# Mutations in an antibody Fv against an SRPBCC domain-containing protein

The target was an SRPBCC domain-containing protein from Carboxylicivirga: MKVEAIITQQIFNCSSARIWEAITKVDEMRQWFFNNIPDFKAEPGFETQFMVDAGERQFMHLWRIIEVEKLKLIKYHWSYEDYTGVGFVTFKIEEKETYTTLIVISEGMGSFEPKVPEFSRESCQGGWNYFIKEQLKSYLATS

The starting Fv, numbered sequentially along each chain, was: VH: QITLKESGPTLVKPTQTLTLTCTVSGFSLAAFAFHWIRQPPGKALEWLGVISTDDKKRYNAAFMSRLTITKDNSKNQVVLTMNNMDPVDTATYYCARSAWDRTVVDYWGQGTLVTVSS VL: DIQMTQSPSSLSASVGDRVTITCKASQDINNKLAWYQQKPGKAPKLLIYDASHRQTGVPDRFSGSGYGTDFTFTISSLQPEDIATYFCQQYYSYPRTFGQGTKLEIK

A model of the two together, with the target as the first chain:
Amino acid sequence: MKVEAIITQQIFNCSSARIWEAITKVDEMRQWFFNNIPDFKAEPGFETQFMVDAGERQFMHLWRIIEVEKLKLIKYHWSYEDYTGVGFVTFKIEEKETYTTLIVISEGMGSFEPKVPEFSRESCQGGWNYFIKEQLKSYLATS
Amino acid sequence: QITLKESGPTLVKPTQTLTLTCTVSGFSLAAFAFHWIRQPPGKALEWLGVISTDDKKRYNAAFMSRLTITKDNSKNQVVLTMNNMDPVDTATYYCARSAWDRTVVDYWGQGTLVTVSS
Amino acid sequence: DIQMTQSPSSLSASVGDRVTITCKASQDINNKLAWYQQKPGKAPKLLIYDASHRQTGVPDRFSGSGYGTDFTFTISSLQPEDIATYFCQQYYSYPRTFGQGTKLEIK
């Protein structure tokens, strides 16, 4: 059975170039996303990994960049070292006449073990709302 | 706007049970753990306990025989129950949240003063 | 339980001064230390987490450093709105524990 993607959207009053910098420069990503990302390059084939301690469980994030369209789209292969499952996350920028929309599309959640609480749809949606609607929004509001 | 707001009685008699409700808004509860923390007048903050994203609970051993923390996601509420109140339990009680990925508390409620006296 | 010893307990300084507050843990807590600002009658506000990482929206005059047991919080140039009590908190282990606080006043 196909599991629906988790979609998170946020409108910003800044340019697509500004958003692109915030989501692809590692020193900015550490401010709003994960503070321990060791390196990042928006290039297909780039890989990185880092541990997230969620208290009761730990998640070694395994990222591989699989698609990049500068100022428009970056797509991740997204998995965890000690957990089965493979996800795909797309950051998509749509610039409009008076605003810019960032759309985050998380796919493949059905491949992760459903009994792990952090992999539930509610937790994943909550996590993306936290990162995109709170952290990134606050970060970009600071000029 | 992210808010956490504590509500409940401000005066409790010794031996009674305190129930405080934390009502949250502006964010989804699912990615957060919720803490209860208190500050007795003129003293350091005391951590009471936490309810995690998967509803597991941890309590400070000094209070664990008297504490229950529950959560109702449908009501956006986190509830503290503390039995057998004593005048030394007079404090400002805070609810607070921590994000799933950092476990550090990032937002606190304004707090509510609870006075325990006969 | 991990004890957090904070010093000084109070501090008076002039606008523009550099202010330093220290926090010592009774055992190794790696970098799992946060600094909070609390103004009278207000909720505490997170300033620094993981010892040195500034929370989003916090002015860059606030900074932290340290690892293990000894931690330092600094305001590089004190502003009038920085009047508050500042306290540290460890989140390495349960129970979470707090420093006693430093009451900061402007001369």

None of these antibodies was made or assayed, so all structures and binding effects are predictions.

## Light-chain Tyr49Asn

The framework mutation Tyr49Asn in the light chain left computed binding about level with the starting design, the initial reference. Both tyrosine and the smaller amide only grazed target Asn35. Elsewhere, heavy-chain Trp100 stopped resting against target Phe34 and Phe131, with no evident net cost. The reference kept its tyrosine.

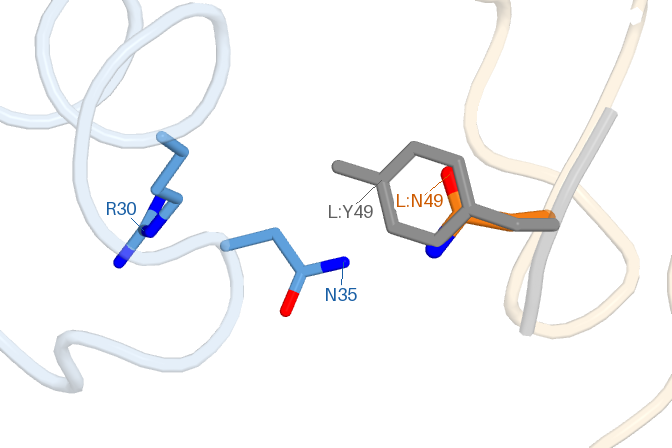
Light-chain Tyr49Asn, with the old side chain in gray, the new one in orange, and target Arg30 and Asn35 in blue. The close-ups each come from a single predicted structure, whose polar contacts are dashed; the discussion ignores those that don't recur across predictions.

## Heavy-chain Arg97Tyr

Heavy-chain Arg97Tyr, in CDR-H3, gave a large predicted loss and was dropped. Arginine had formed a salt bridge with Glu134 on a target helix, whereas the mutant could not be placed reliably on the target. Tyrosine is uncharged and less flexible, so it probably could not replace that pairing.

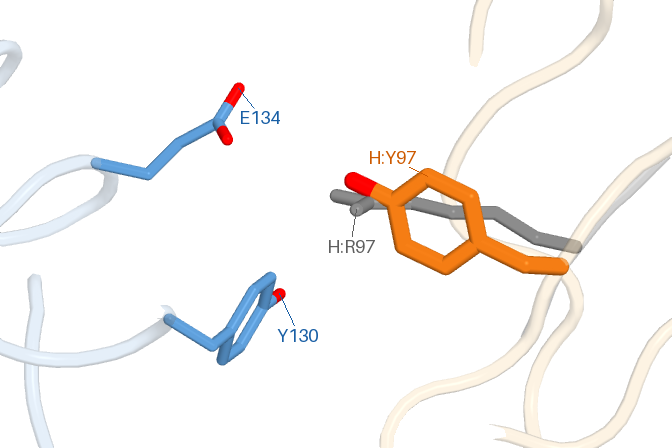
Heavy-chain Arg97Tyr beside target Tyr130 and Glu134.

## Light-chain His53Phe

Computed binding went up with light-chain His53Phe, in CDR-L2. Histidine had lain against Asn35 in a target loop, and phenylalanine did the same, while light-chain Thr56 gained a hydrogen bond to target Ser138. A phenyl ring has no polar atoms needing partners and may have sat more comfortably there, though the benefit could also have come through the neighboring bond. This mutant became the reference.

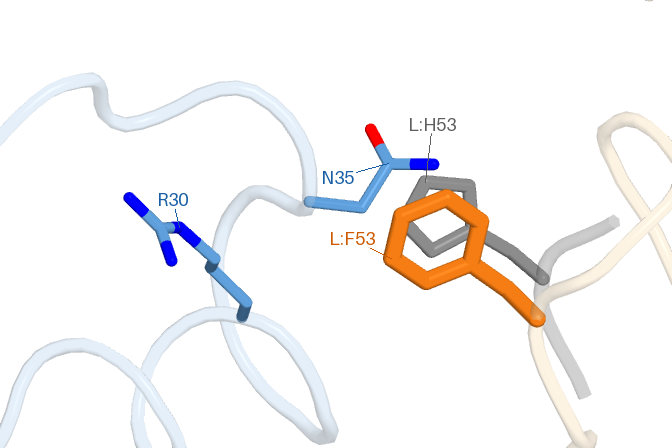
Light-chain His53Phe with target Arg30 and Asn35.

## Heavy-chain Asp54Glu

The calculation strongly disfavored heavy-chain Asp54Glu, in CDR-H2. Aspartate had made a salt bridge with target Arg57 while nestling against target Pro117, and the mutant had no dependable binding arrangement. Glutamate keeps the charge and adds a single methylene, which suggests that the spacing of the carboxylate mattered. Aspartate stayed.

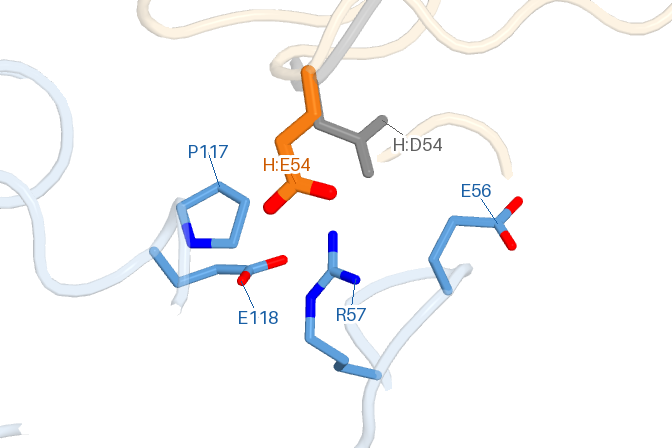
Heavy-chain Asp54Glu laid onto the reference pose, with target Glu56, Arg57, Pro117 and Glu118.

## Heavy-chain Arg102Tyr

In CDR-H3, heavy-chain Arg102Tyr was predicted to be severely damaging. Arginine had hydrogen-bonded to the backbone of target Phe33, and with tyrosine the position of the Fv became uncertain. Tyrosine can also donate a hydrogen bond, but its rigid ring may have been unable to deliver the donor to the same spot. The mutation was discarded.

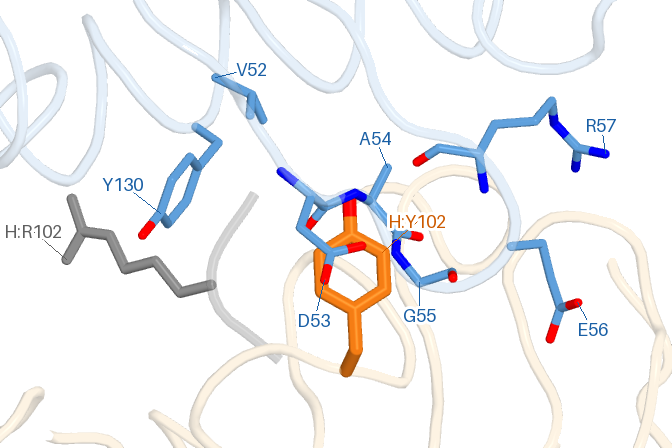
Heavy-chain Arg102Tyr superimposed on the reference pose, with target Val52 through Arg57 and Tyr130.

## Heavy-chain Arg58His

The modelled interface deteriorated sharply with heavy-chain Arg58His, in CDR-H2. Arginine had formed a salt bridge with Glu56 in a target loop, while histidine yielded no trustworthy complex. Being shorter and mostly neutral at physiological pH, histidine probably lacked both the reach and the charge for that partner. The reference was unchanged.

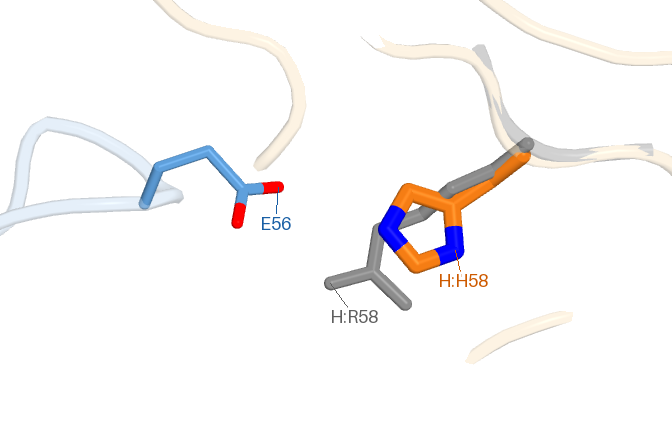
Heavy-chain Arg58His laid onto the reference pose near target Glu56.

## Heavy-chain Lys56Ser

Heavy-chain Lys56Ser, also in CDR-H2, was predicted to be tolerated, with no real change. In the reference, lysine leaned on target Glu56 and formed a salt bridge with it, whereas serine hardly reached it. That bridge seemed dispensable, perhaps because heavy-chain Arg58 already paired with the same carboxylate. Lysine was retained.

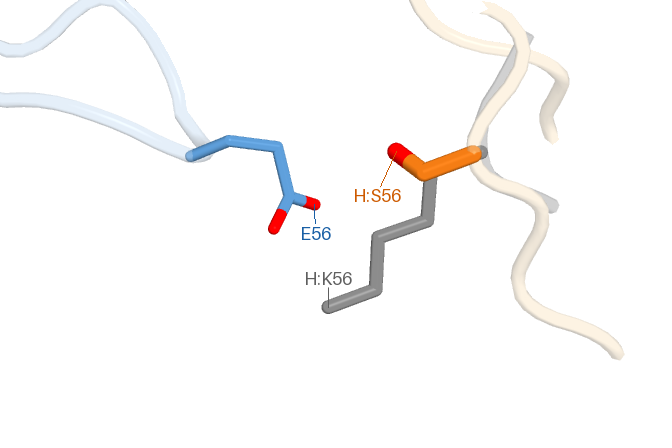
Heavy-chain Lys56Ser next to target Glu56.

## Light-chain Tyr49Gln

Computed binding went down steeply with the light-chain framework mutation Tyr49Gln, which was not kept. In this reference, tyrosine rested against target Asn35, and the mutant could not be positioned with any certainty. Loss of the ring alone is an incomplete explanation, since the similar asparagine had been neutral before light-chain Phe53 was introduced. The contacts did not reveal whether side-chain length or the changed background made the difference.

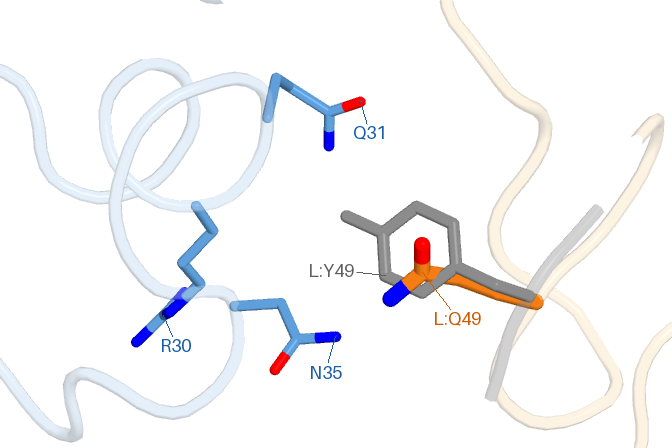
Light-chain Tyr49Gln with target Arg30, Gln31 and Asn35.

## Heavy-chain Thr103Tyr

A large predicted loss followed heavy-chain Thr103Tyr, in CDR-H3. Threonine had only skimmed target Asp53 and Gly55, yet the mutant gave no reliable bound structure. With so little direct contact to lose, a plausible cause was that the bulky ring crowded the target or distorted CDR-H3. Threonine remained.

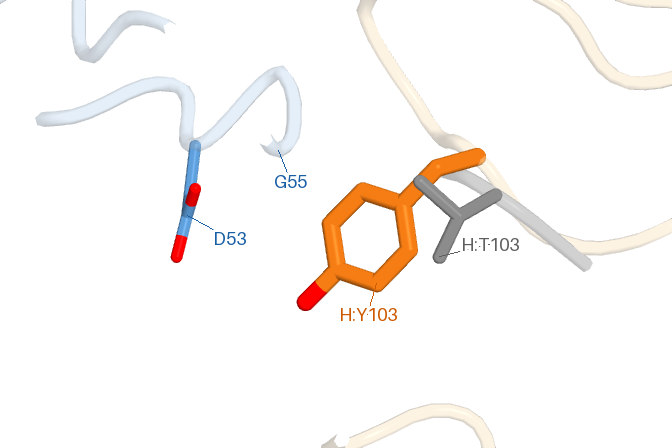
Heavy-chain Thr103Tyr near target Asp53 and Gly55.

## Heavy-chain Thr53Leu

Heavy-chain Thr53Leu, in CDR-H2, produced a large predicted gain. Threonine had made no consistent contact with the target, and leucine just brushed Ser123 on a target helix. A longer, nonpolar side chain may have filled space at the interface or settled its own loop, but so faint a contact did not explain the size of the effect. The mutant became the reference, carrying heavy-chain Leu53 and light-chain Phe53.

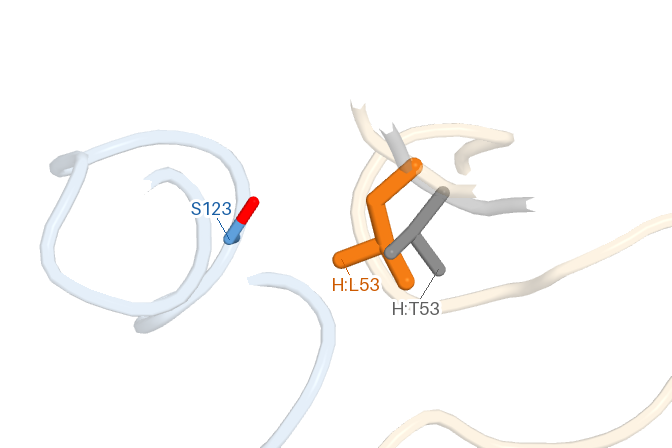
Heavy-chain Thr53Leu beside target Ser123.

## Heavy-chain Asp54Tyr

The CDR-H2 mutation Asp54Tyr in the heavy chain was heavily disfavored by the calculation and was set aside. Aspartate had still paired with target Arg57 and lain against target Pro117, while tyrosine left the complex poorly defined. This mutation removed the charge and added bulk. Together with the glutamate result, it suggested a site suited to a short acidic side chain.

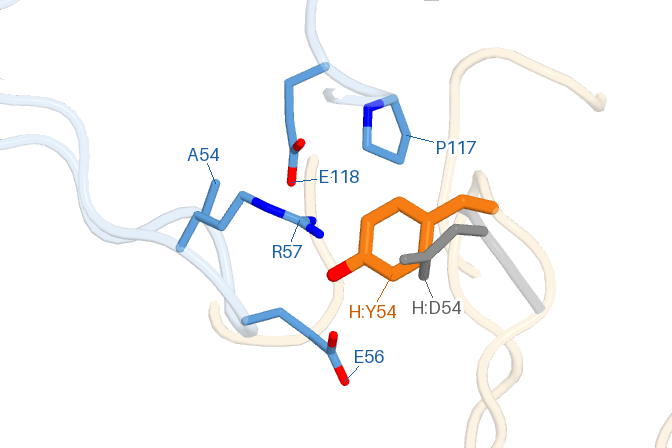
Heavy-chain Asp54Tyr with target Ala54, Glu56, Arg57, Pro117 and Glu118.

## Heavy-chain Ala31Leu

With heavy-chain Ala31Leu, in CDR-H1, computed binding went down. Alanine had sat against target Gly126, whereas leucine met target Ser123 instead, and heavy-chain Leu53 picked up contact with target Pro117. A glycine lets a partner approach a helix closely, so a methyl group probably fitted where a branched side chain could not. The reference kept alanine.

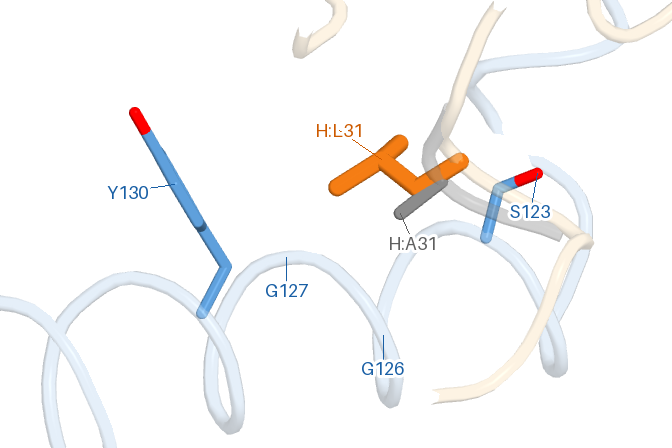
Heavy-chain Ala31Leu with target Ser123, Gly126, Gly127 and Tyr130.

## Heavy-chain Lys56Ser

Made in the reference carrying heavy-chain Leu53, heavy-chain Lys56Ser left computed binding essentially unchanged. Here lysine touched target Glu56 without a salt bridge, and serine made only glancing contact. Agreement across the two backgrounds suggested that this side chain contributed little. The mutation was not carried forward.

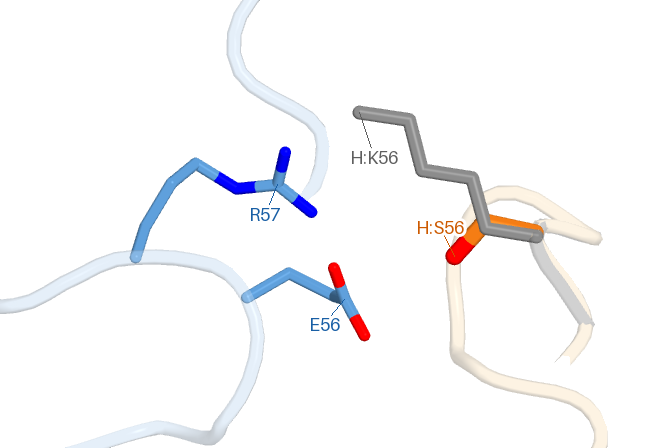
Heavy-chain Lys56Ser near target Glu56 and Arg57.

## Light-chain Thr56Arg

Light-chain Thr56Arg, in CDR-L2, was predicted to be damaging. Threonine had tucked against target Trp32, Ser138 and Tyr139 and hydrogen-bonded to that serine. Arginine instead made a salt bridge with target Glu134 and a hydrogen bond to target Gln135, lying along Gln135 and Ser138.

The new polar interactions apparently did not repay the loss of the aromatic contacts and the serine bond. Arginine is costly to immobilize and desolvate, and target Glu134 already had a partner in heavy-chain Arg97. Threonine stayed.

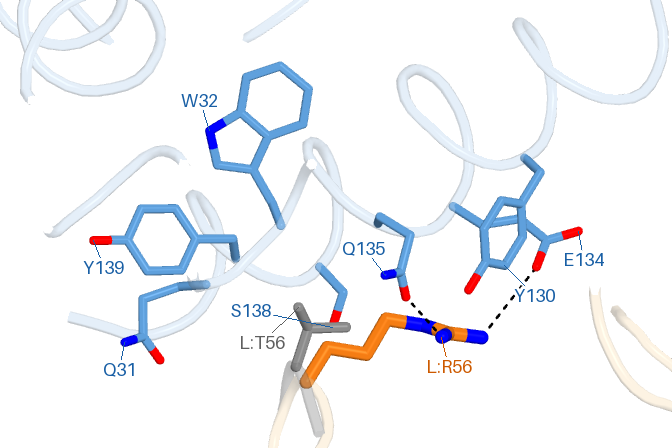
Light-chain Thr56Arg among target Trp32, Glu134, Gln135, Ser138 and Tyr139.

## Heavy-chain Arg97Lys

The modelled interface deteriorated with heavy-chain Arg97Lys, in CDR-H3. Arginine's salt bridge to target Glu134 disappeared, and lysine found no lasting contact. Heavy-chain Ala30 and Arg102 lost their hydrogen bonds to target Ser123 and Phe33, respectively. Heavy-chain Trp100 left target Val52, meeting target Gly127 and bonding to the Ser123 backbone, while heavy-chain Leu53 reached target Pro117.

Positive charge alone therefore seemed insufficient. Both lysine and tyrosine lack arginine's forked guanidinium group, which is well shaped to pair with a carboxylate. Arginine was retained.

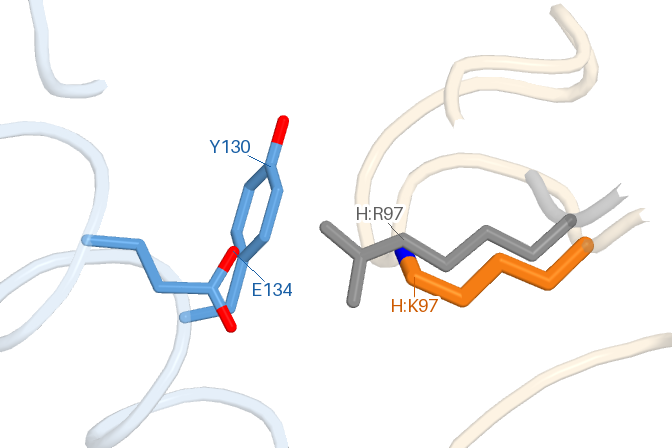
Heavy-chain Arg97Lys beside target Tyr130 and Glu134.

## Heavy-chain Arg102Glu

Heavy-chain Arg102Glu, in CDR-H3, sent computed binding far down and was dropped. The reference arginine had hydrogen-bonded to the backbone of target Phe33, and no convincing complex emerged with glutamate. A carboxylate cannot donate to a backbone carbonyl and might also be repelled by target Asp53 and Glu56. As with tyrosine, the result was consistent with a need for a long, positively charged donor.

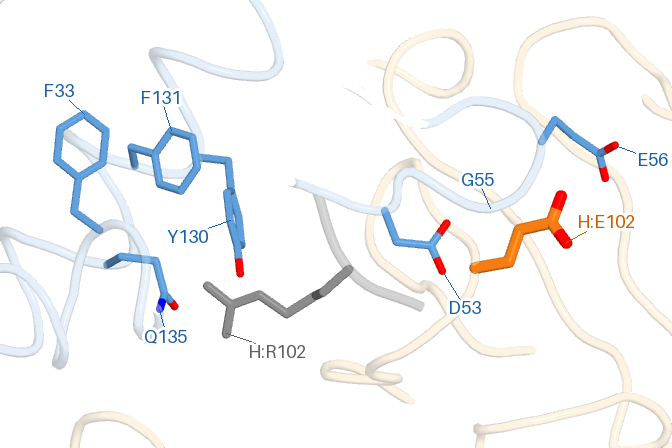
Heavy-chain Arg102Glu laid onto the reference pose, with target Phe33, Asp53, Glu56, Tyr130 and Phe131.

## Heavy-chain Ser98Gln

Heavy-chain Ser98Gln, in CDR-H3, was predicted to be advantageous. Serine had lacked a persistent target contact, while the longer glutamine lightly touched Ala54 and Gly55 in a target loop. Heavy-chain Trp100 traded target Val52 for contact with Gly127 and a hydrogen bond to the Ser123 backbone, and heavy-chain Leu53 settled against target Pro117. Heavy-chain Ala30 lost its backbone hydrogen bond to target Ser123, and heavy-chain Ala99 came away from target Tyr130.

The benefit may have come from reseating CDR-H3. However, similar tryptophan and leucine shifts had accompanied the disfavored heavy-chain Arg97Lys, so those shifts alone did not guarantee a gain. This mutant became the reference.

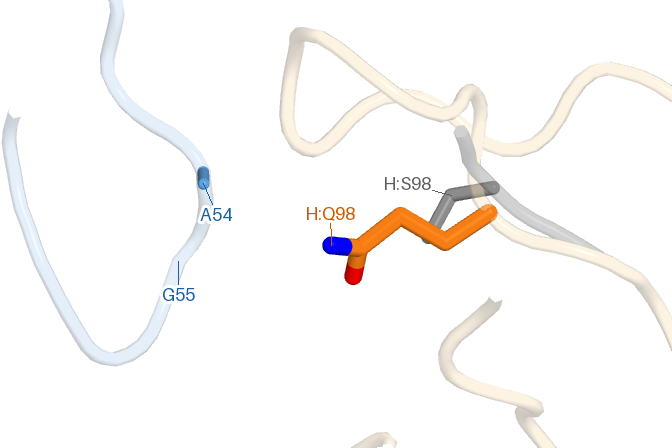
Heavy-chain Ser98Gln near target Ala54 and Gly55.

## Sequence and target preferences

The best design combined light-chain His53Phe with heavy-chain Thr53Leu and Ser98Gln. It showed a large predicted gain over the start, and its interface was modelled with confidence.

Its sequence was: VH: QITLKESGPTLVKPTQTLTLTCTVSGFSLAAFAFHWIRQPPGKALEWLGVISLDDKKRYNAAFMSRLTITKDNSKNQVVLTMNNMDPVDTATYYCARQAWDRTVVDYWGQGTLVTVSS VL: DIQMTQSPSSLSASVGDRVTITCKASQDINNKLAWYQQKPGKAPKLLIYDASFRQTGVPDRFSGSGYGTDFTFTISSLQPEDIATYFCQQYYSYPRTFGQGTKLEIK

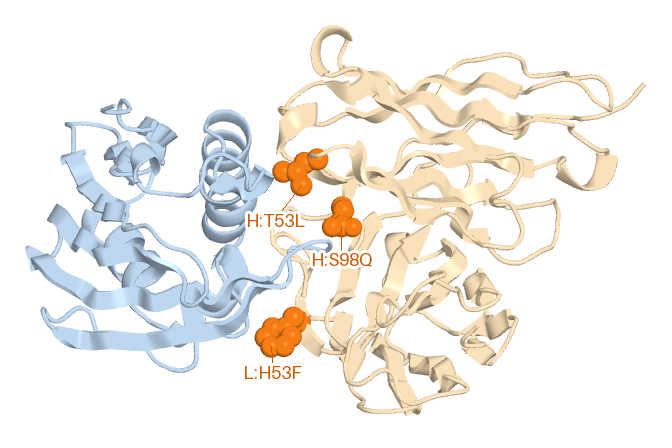
The whole final complex, with the target in pale blue, the Fv in pale orange, and the side chains that differ from the start as orange spheres.

The predictions favored an interface anchored by closely matched charge pairs: heavy-chain Asp54 with target Arg57, heavy-chain Arg58 with target Glu56, and heavy-chain Arg97 with target Glu134. They also favored keeping heavy-chain Arg102 as a hydrogen-bond donor, although its partner in the final model was target Tyr130 rather than Phe33.

The target's aromatic surface was covered by heavy-chain Phe32, Trp100 and Asp101, which together met target Phe34, Tyr130 and Phe131. Those antibody positions were never varied, so their preferences remained untested. Around target Asn35, the calculation preferred light-chain Phe53, supported by light-chain Tyr49 and a hydrogen bond from light-chain Asp50. It also preferred compact side chains at heavy-chain Ala31, facing target Gly126, and at light-chain Thr56, bonded to target Ser138.

Extra length was favored at two positions that had lacked regular target contact, in the form of nonpolar heavy-chain Leu53 and polar heavy-chain Gln98, while heavy-chain position 56 accepted either lysine or serine. The predictions argued against added bulk at heavy-chain positions 31 and 103, arginine at light-chain position 56, and glutamine at light-chain position 49. They also disfavored every replacement tried at the charged anchors, even those that preserved the charge.